User: The target is a bacterial VOC domain-containing protein.

Target sequence: MEMIPPGRLGWLDLTVDAAPEVRDFYSRVIGWKPEGVEMDGYDDFNMLDDTGEPAAGICHRKGMNAGIPPVWIPYFIVEDIETATKQAVRNGGEEVELRREEDGTLVLSILKDPAGAVFALFQSEEMDDEEDED

Starting nanobody sequence: EVQLVESGGGTVQPGGSLRLSCEVSGTFLSILRMGWDRQAPGKQRELVATISIRGRINYADSVKGRFAISRDKDKNTVYLEMNNLKPEDTAVYYCDVKDLSGAGLRTYHSWGQGTQVTVSS

This is the structural model for those sequences.
Amino acid sequence: MEMIPPGRLGWLDLTVDAAPEVRDFYSRVIGWKPEGVEMDGYDDFNMLDDTGEPAAGICHRKGMNAGIPPVWIPYFIVEDIETATKQAVRNGGEEVELRREEDGTLVLSILKDPAGAVFALFQSEEMDDEEDED
Amino acid sequence: EVQLVESGGGTVQPGGSLRLSCEVSGTFLSILRMGWDRQAPGKQRELVATISIRGRINYADSVKGRFAISRDKDKNTVYLEMNNLKPEDTAVYYCDVKDLSGAGLRTYHSWGQGTQVTVSS
Repeated sequence: MEMIPPGRLGWLDLTVDAAPEVRDFYSRVIGWKPEGVEMDGYDDFNMLDDTGEPAAGICHRKGMNAGIPPVWIPYFIVEDIETATKQAVRNGGEEVELRREEDGTLVLSILKDPAGAVFALFQSEEMDDEEDED
Repeated sequence: EVQLVESGGGTVQPGGSLRLSCEVSGTFLSILRMGWDRQAPGKQRELVATISIRGRINYADSVKGRFAISRDKDKNTVYLEMNNLKPEDTAVYYCDVKDLSGAGLRTYHSWGQGTQVTVSS
């Protein structure tokens, strides 16, 4: 899979209470084909295009996603998510939810811009040239 | 979702070396961590080495100084160079990957089928 460069749209996700009905709505409107993604007793959906590639996600507002606003959320790729998240807050943005690994590494930032529009950030798939030893 | 294919296992004498490879394919947004686990007969699976998205490396105490993990960022491949192998290193070695996936941006932890490493005279 080719890497998408920093500054580009990397993913598009919609989290809603009526996910199966909304899944079917977008299937009829756009022609996407749903592929189930197993959760704890329910499926969320990867929506596939005509080539079978995932175009967007449609998810239930359940579990870890219960707090996600019910709007299409663009996910943008950045080189350094810690820095970009700090810049967002410093420039009038607001944190909706930050997701971290067990070691504290920030992996996803869900934010609002100063106009209240929701977006998200994740870090590009480049290995950091700085290696830390434990 | 990712698919993992390990290779490079085999039989070596004590003191020998092997290089394991794991190719990662499939659909994912980001690889957060790659690593190797092992399981010897009658033992619990144990973590051997990990490398994070930012390049942070961790080793189990039992392999520190003998094993080296590395990643080829262009090919989504992780390697484990195993040197000065000992009989207690005999195990099935599993590649493991934590990825940030599509729908719901959930993390998934996946393991490969494993590759056998046997250290015997």

Expert: All structures and binding outcomes here are computed, with no affinity measurements behind them.

User: Numbering each chain sequentially, the first trial changes the binder's Leu105 to Gly. This CDR3 leucine rests against the target's Trp11, Tyr75 and Leu108. What happens?

Expert: The swap is predicted to boost binding, and it enters the working design. Gly105 hydrogen-bonds through its backbone to Tyr75, which now also meets the binder's Leu29. Removing the side chain may let the loop settle closer.

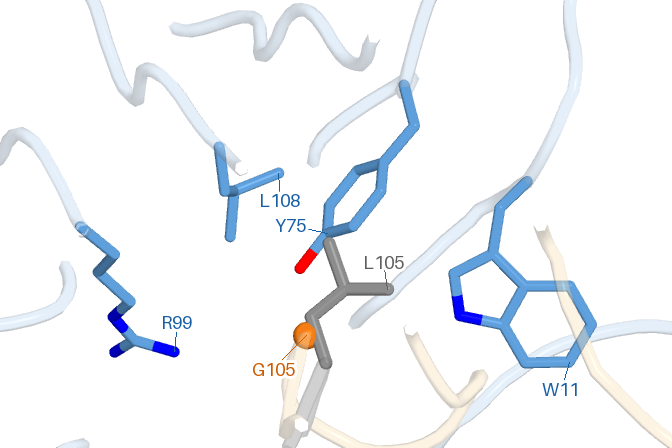
Leu105 to Gly near Trp11, Tyr75, Arg99 and Leu108, with the old side chain gray, the new one orange and target residues blue. Only one of the repeated predictions is pictured each time, with dashes for its possible hydrogen bonds; the description keeps to bonds found in a majority of the models.

User: What about Leu32 to Arg in CDR1? The leucine touches the target's Val107.

Expert: That is predicted to bind far worse, so Leu32 stays. No reliable pose emerges, but a long, charged side chain probably suits this hydrophobic contact poorly.

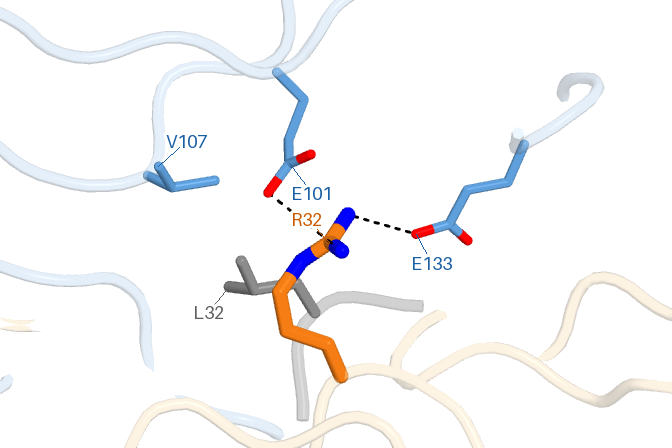
Leu32 to Arg, with the target's Glu101, Val107 and Glu133.

User: And Arg54 to His together with Gly102 to Ser? Arg54, in CDR2, hydrogen-bonds to the target's Glu79 backbone and forms a salt bridge with Glu126. The backbone of Gly102, in CDR3, bonds to the target's Trp11.

Expert: The pair is computed to be unfavorable and is dropped. The resulting pose is too uncertain to interpret, and neither swap can be blamed individually.

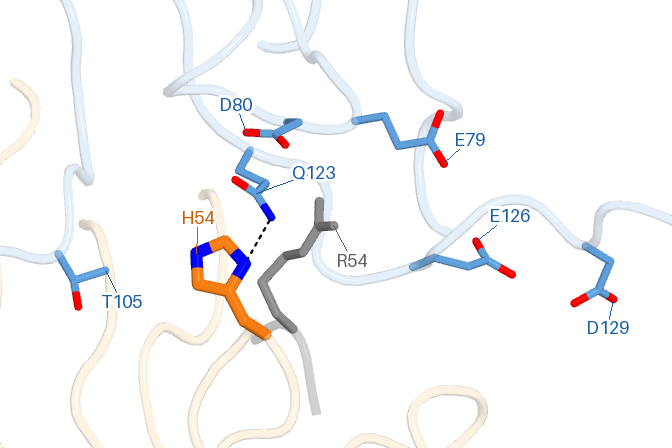
Arg54 to His, with the target's Glu79, Asp80, Gln123 and Glu126.

User: How does Leu29 to Thr fare? This CDR1 leucine nestles among the target's Trp11, Tyr75 and Phe122.

Expert: It is predicted to diminish binding sharply, so Leu29 remains. The model finds no dependable arrangement. Threonine is shorter and more polar, and likely cannot cover that aromatic patch.

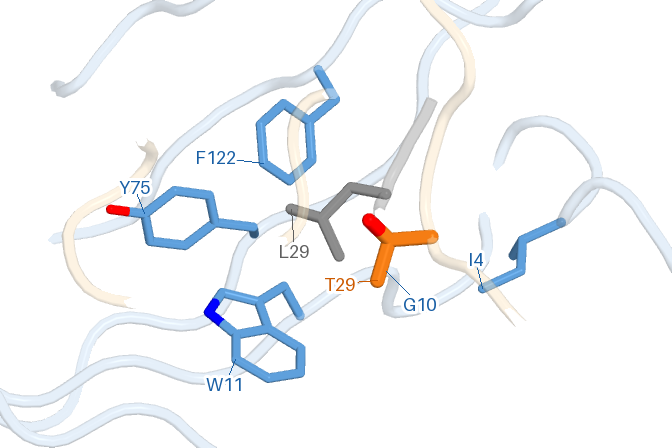
Leu29 to Thr beside the target's Trp11, Tyr75 and Phe122.

User: What does Leu32 to Ile do, where the leucine meets the target's Val107?

Expert: This version is predicted to bind better and becomes the working design. Ile32 still touches Val107, while the binder's Ala103 loses a backbone hydrogen bond to the target's Asn46. The contacts don't explain the gain, though isoleucine preserves the hydrophobic character that arginine lacks and may fit more snugly.

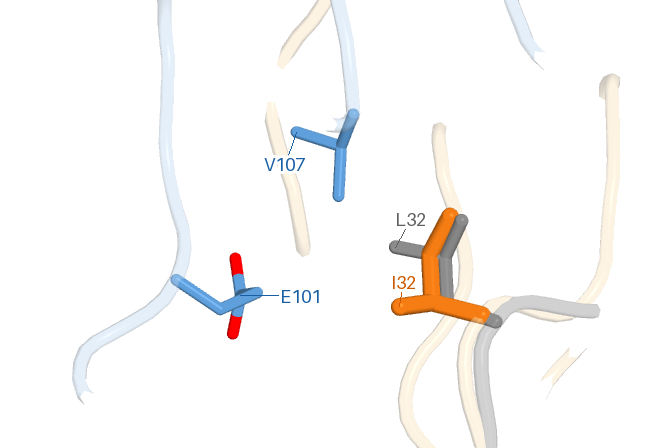
Leu32 to Ile, with the target's Glu101 and Val107.

User: Next is Gly104 to Thr in CDR3. The glycine backbone hydrogen-bonds to the target's Asp13 and Arg99.

Expert: The swap is computed to be strongly unfavorable, and glycine is retained. There is no trustworthy pose to inspect. A branched side chain may crowd the site or prevent the backbone shape those bonds need.

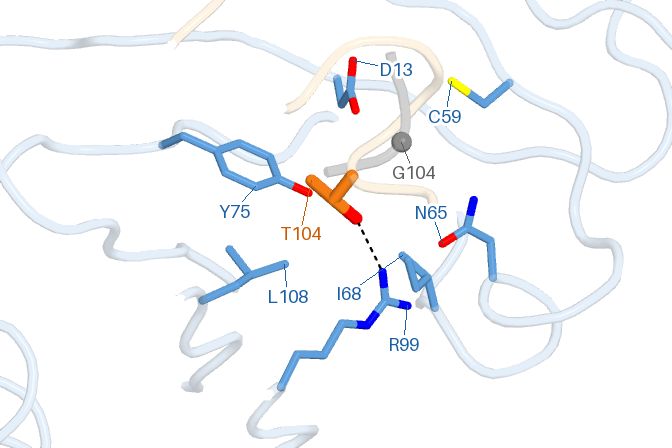
Gly104 to Thr, with target residues including Asp13, Asn65 and Arg99.

User: What of Ser52 to Asn? This CDR2 serine has no consistent contact with the target.

Expert: Asparagine is predicted to boost binding and joins the working design. It hydrogen-bonds to the target's Asp103 and Thr105, so its longer polar side chain seems to span a gap that serine cannot. The binder's Ile32 also gains contact with the target's Glu101, while Thr107 loses its bond there.

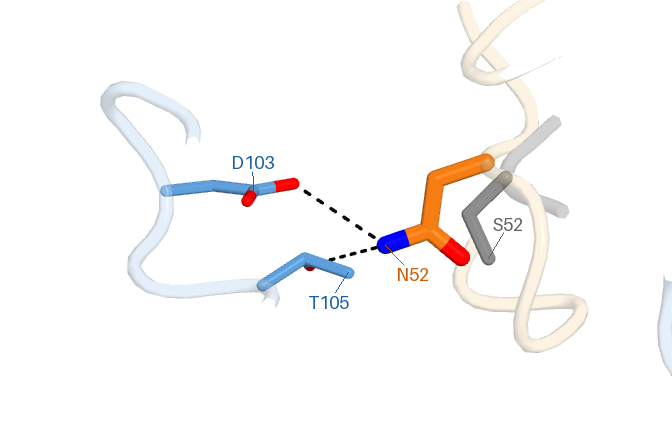
Ser52 to Asn beside the target's Asp103 and Thr105.

User: And Thr107 to Leu in CDR3? The threonine now only grazes the target's Glu101.

Expert: Predicted binding is about the same, so Thr107 stays. Leucine lies against the target's Glu101 and Val107, but the binder's Ile53 and Arg54 lose contacts around the target's Gln123 to Glu126. The gains and losses may cancel.

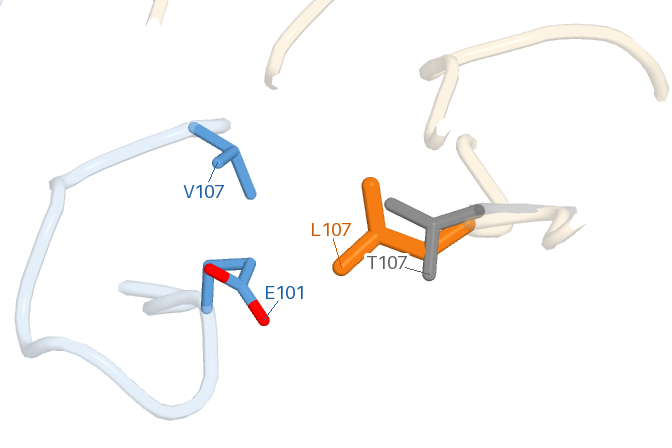
Thr107 to Leu, with the target's Glu101 and Val107.

User: How about Arg106 to Asn? This CDR3 arginine lies along the target's Met39 and Met64 and makes a salt bridge with Asp44.

Expert: The prediction shows little change, and the working design keeps arginine. Asn106 touches only Met64, which suggests that the salt bridge contributes little overall, perhaps because water competes for both charges.

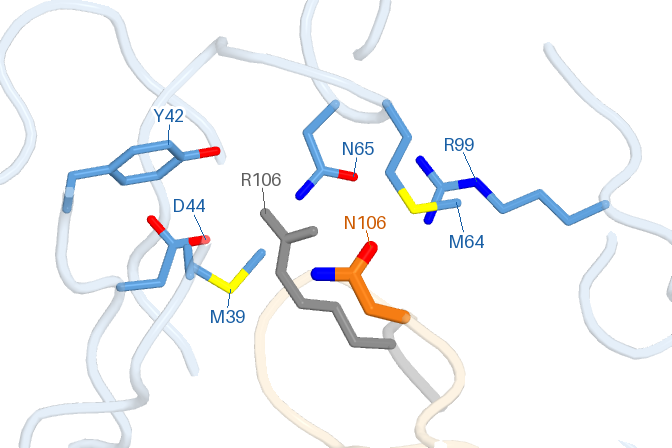
Arg106 to Asn near the target's Met39, Asp44 and Met64.

User: Consider Gly26 to Glu with Gly105 to Asn. Gly26, in CDR1, just brushes the target's Met1, and the Gly105 backbone bonds to the target's Tyr75 and Arg99.

Expert: Together they are predicted to bind much worse, and both are discarded. Glu26 still hardly meets Met1. Asn105 hydrogen-bonds to Tyr75 and touches Leu108, but the binder's Gly102 and Gly104 lose their backbone bonds to the target's Trp11 and Asp13. Crowding in CDR3 is plausible, although this trial cannot separate the swaps.

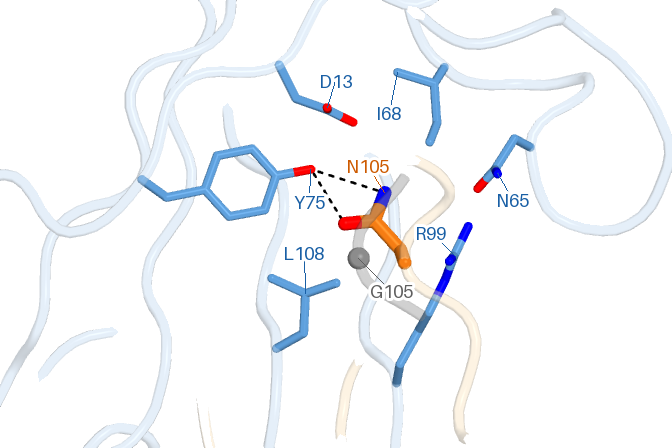
Gly105 to Asn among the target's Asp13, Tyr75, Arg99 and Leu108.

User: What follows from Tyr108 to Val? The CDR3 tyrosine skims the target's Val37 and Met39.

Expert: The computed outcome is essentially level, so Tyr108 remains. Valine makes no lasting contact, and although some contacts rearrange elsewhere, the ring appears to matter little here.

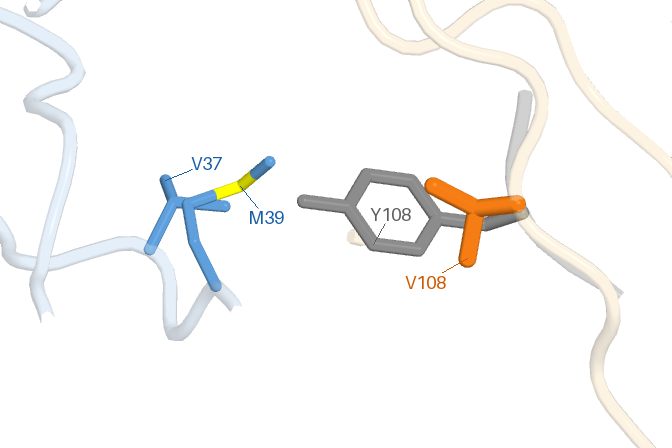
Tyr108 to Val, with the target's Val37 and Met39.

User: And Arg54 to Tyr? The arginine currently forms salt bridges with the target's Asp80 and Glu126 and leans on Gln123.

Expert: This is predicted to diminish binding and is not kept. The nanobody adopts a different pose, with Tyr54 against the target's Pro6, Val78, Glu79 and Ser124 and hydrogen-bonded to the backbones of Ile77 and Glu79. The bulky ring may fit the earlier arrangement poorly, and its new contacts apparently don't compensate.

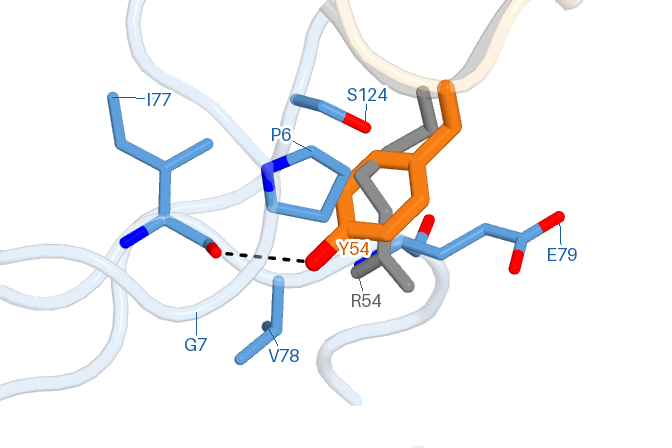
Arg54 to Tyr, with the old binder laid onto the new pose, near the target's Pro6, Ile77, Val78, Glu79 and Ser124.

User: What about Arg106 to Leu, where arginine meets the target's Met39, Met64 and Asp44?

Expert: Predicted binding hardly moves, leaving the working design unchanged. Leucine keeps both methionine contacts without the salt bridge, again suggesting that the charge is dispensable.

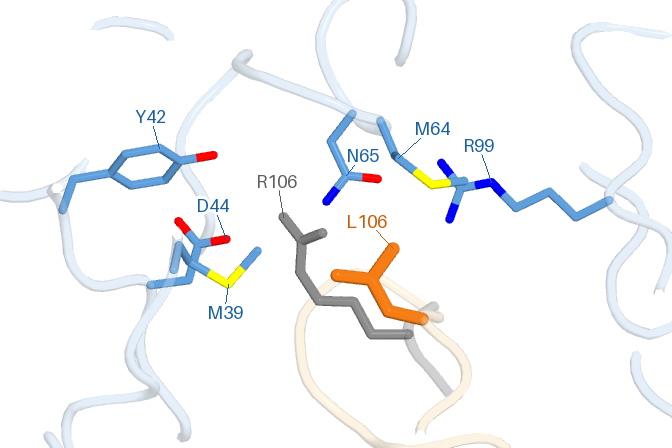
Arg106 to Leu beside the target's Met39, Asp44 and Met64.

User: Now take Arg54 to Asn with Arg106 to His. Arg54 contacts the target's Asp80, Glu126 and Gln123, and Arg106 its Met39, Met64 and Asp44.

Expert: The combination is computed to be favorable, and both swaps enter the working design. Asn54 hydrogen-bonds to Gln123, and His106 stays against both methionines. The binder's Leu100 gains the target's Val107 and Ala103 regains its bond to Asn46, while Asn52 loses its bond to the target's Asp103. The more compact side chains may seat better despite giving up the salt bridges, but neither can take the credit alone.

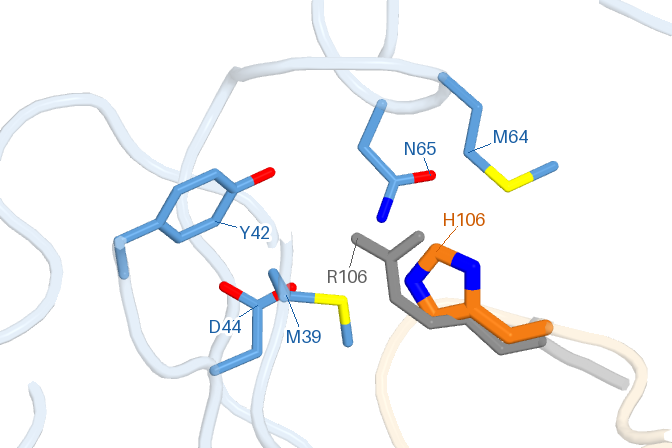
Arg106 to His, with the target's Met39, Asp44 and Met64.

User: How does Gly105 to Trp do? The glycine backbone now bonds to the target's Arg99.

Expert: It is predicted to bind far worse, so glycine stays. Tryptophan reaches the target's Trp11, Tyr75, Leu108 and Phe122, but the pose shifts. The binder's Leu29 loses Tyr75, Leu100 loses Phe122, and Gly104 loses its bond to Arg99. The ring seems to displace its own neighbors.

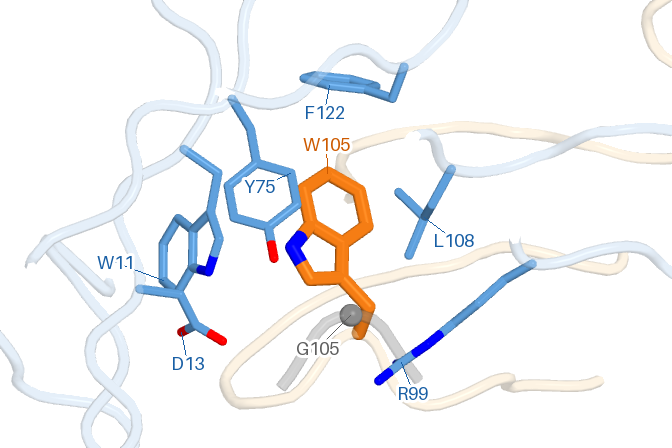
Gly105 to Trp among the target's Trp11, Tyr75, Leu108 and Phe122.

User: And Gly105 to Gln, starting from that same backbone bond to the target's Arg99?

Expert: Glutamine is computed to be unfavorable and is set aside. It keeps that bond and adds hydrogen bonds to the target's Asp13, Thr15 and Tyr75. However, the binder's Thr27, Phe28 and Leu29 lose their contacts with the target's Pro54, Met1 and Tyr75, respectively. Even a well-bonded side chain here appears to loosen CDR1.

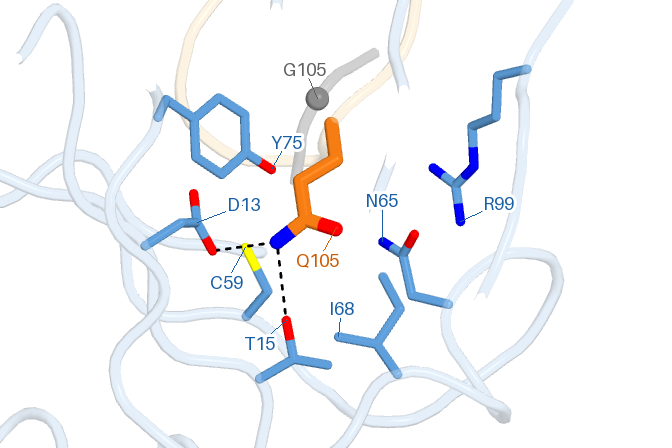
Gly105 to Gln near the target's Asp13, Thr15, Tyr75 and Arg99.

User: Which design is best overall?

Expert: The working design carrying Leu32 to Ile, Ser52 to Asn, Arg54 to Asn, Leu105 to Gly and Arg106 to His. It is predicted to bind far better than the start, with a confidently modelled interface.

Final sequence: EVQLVESGGGTVQPGGSLRLSCEVSGTFLSIIRMGWDRQAPGKQRELVATININGRINYADSVKGRFAISRDKDKNTVYLEMNNLKPEDTAVYYCDVKDLSGAGGHTYHSWGQGTQVTVSS

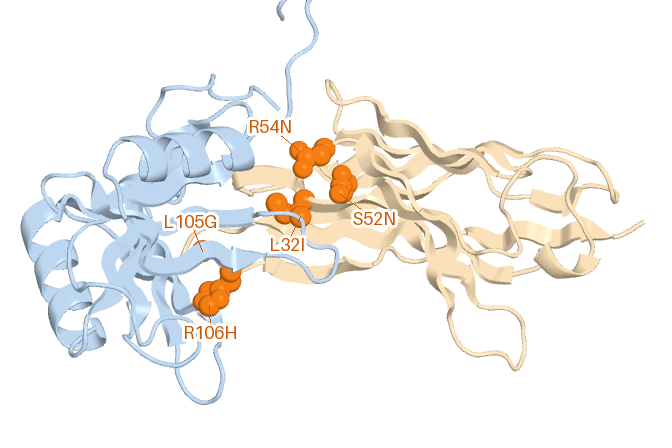
The final complex, with the target pale blue, the binder pale orange and side chains that differ from the start as orange spheres.

User: What does this target want from a binder?

Expert: The predictions favor hydrophobic side chains in CDR1, with Leu29 on the target's Trp11, Tyr75 and Phe122, and Ile32 on its Val107. The binder's Leu100 shares that surface. In CDR3, they favor glycine at 104 and 105, within a stretch from Gly102 to Gly105 whose backbone bonds to the target's Trp11, Asp13, Asn46, Asn65 and Arg99.

In CDR2, they favor compact polar groups: Asn52 reaching the target's Thr105, and Asn54 reaching Gln123, though the latter is only tested alongside His106. The binder's Arg56, Arg71 and Lys98 form modelled salt bridges with the target's Asp103, Glu125 and Glu101, but no trial tests them. Binder position 106 accepts varied side chains beside the target's Met64, and 107 and 108 tolerate the swaps tried.

The predictions argue against a small polar residue at binder position 29, arginine at 32, tyrosine at 54, and side chains at 104 or 105, where even added contacts at 105 fail to make up for those lost nearby.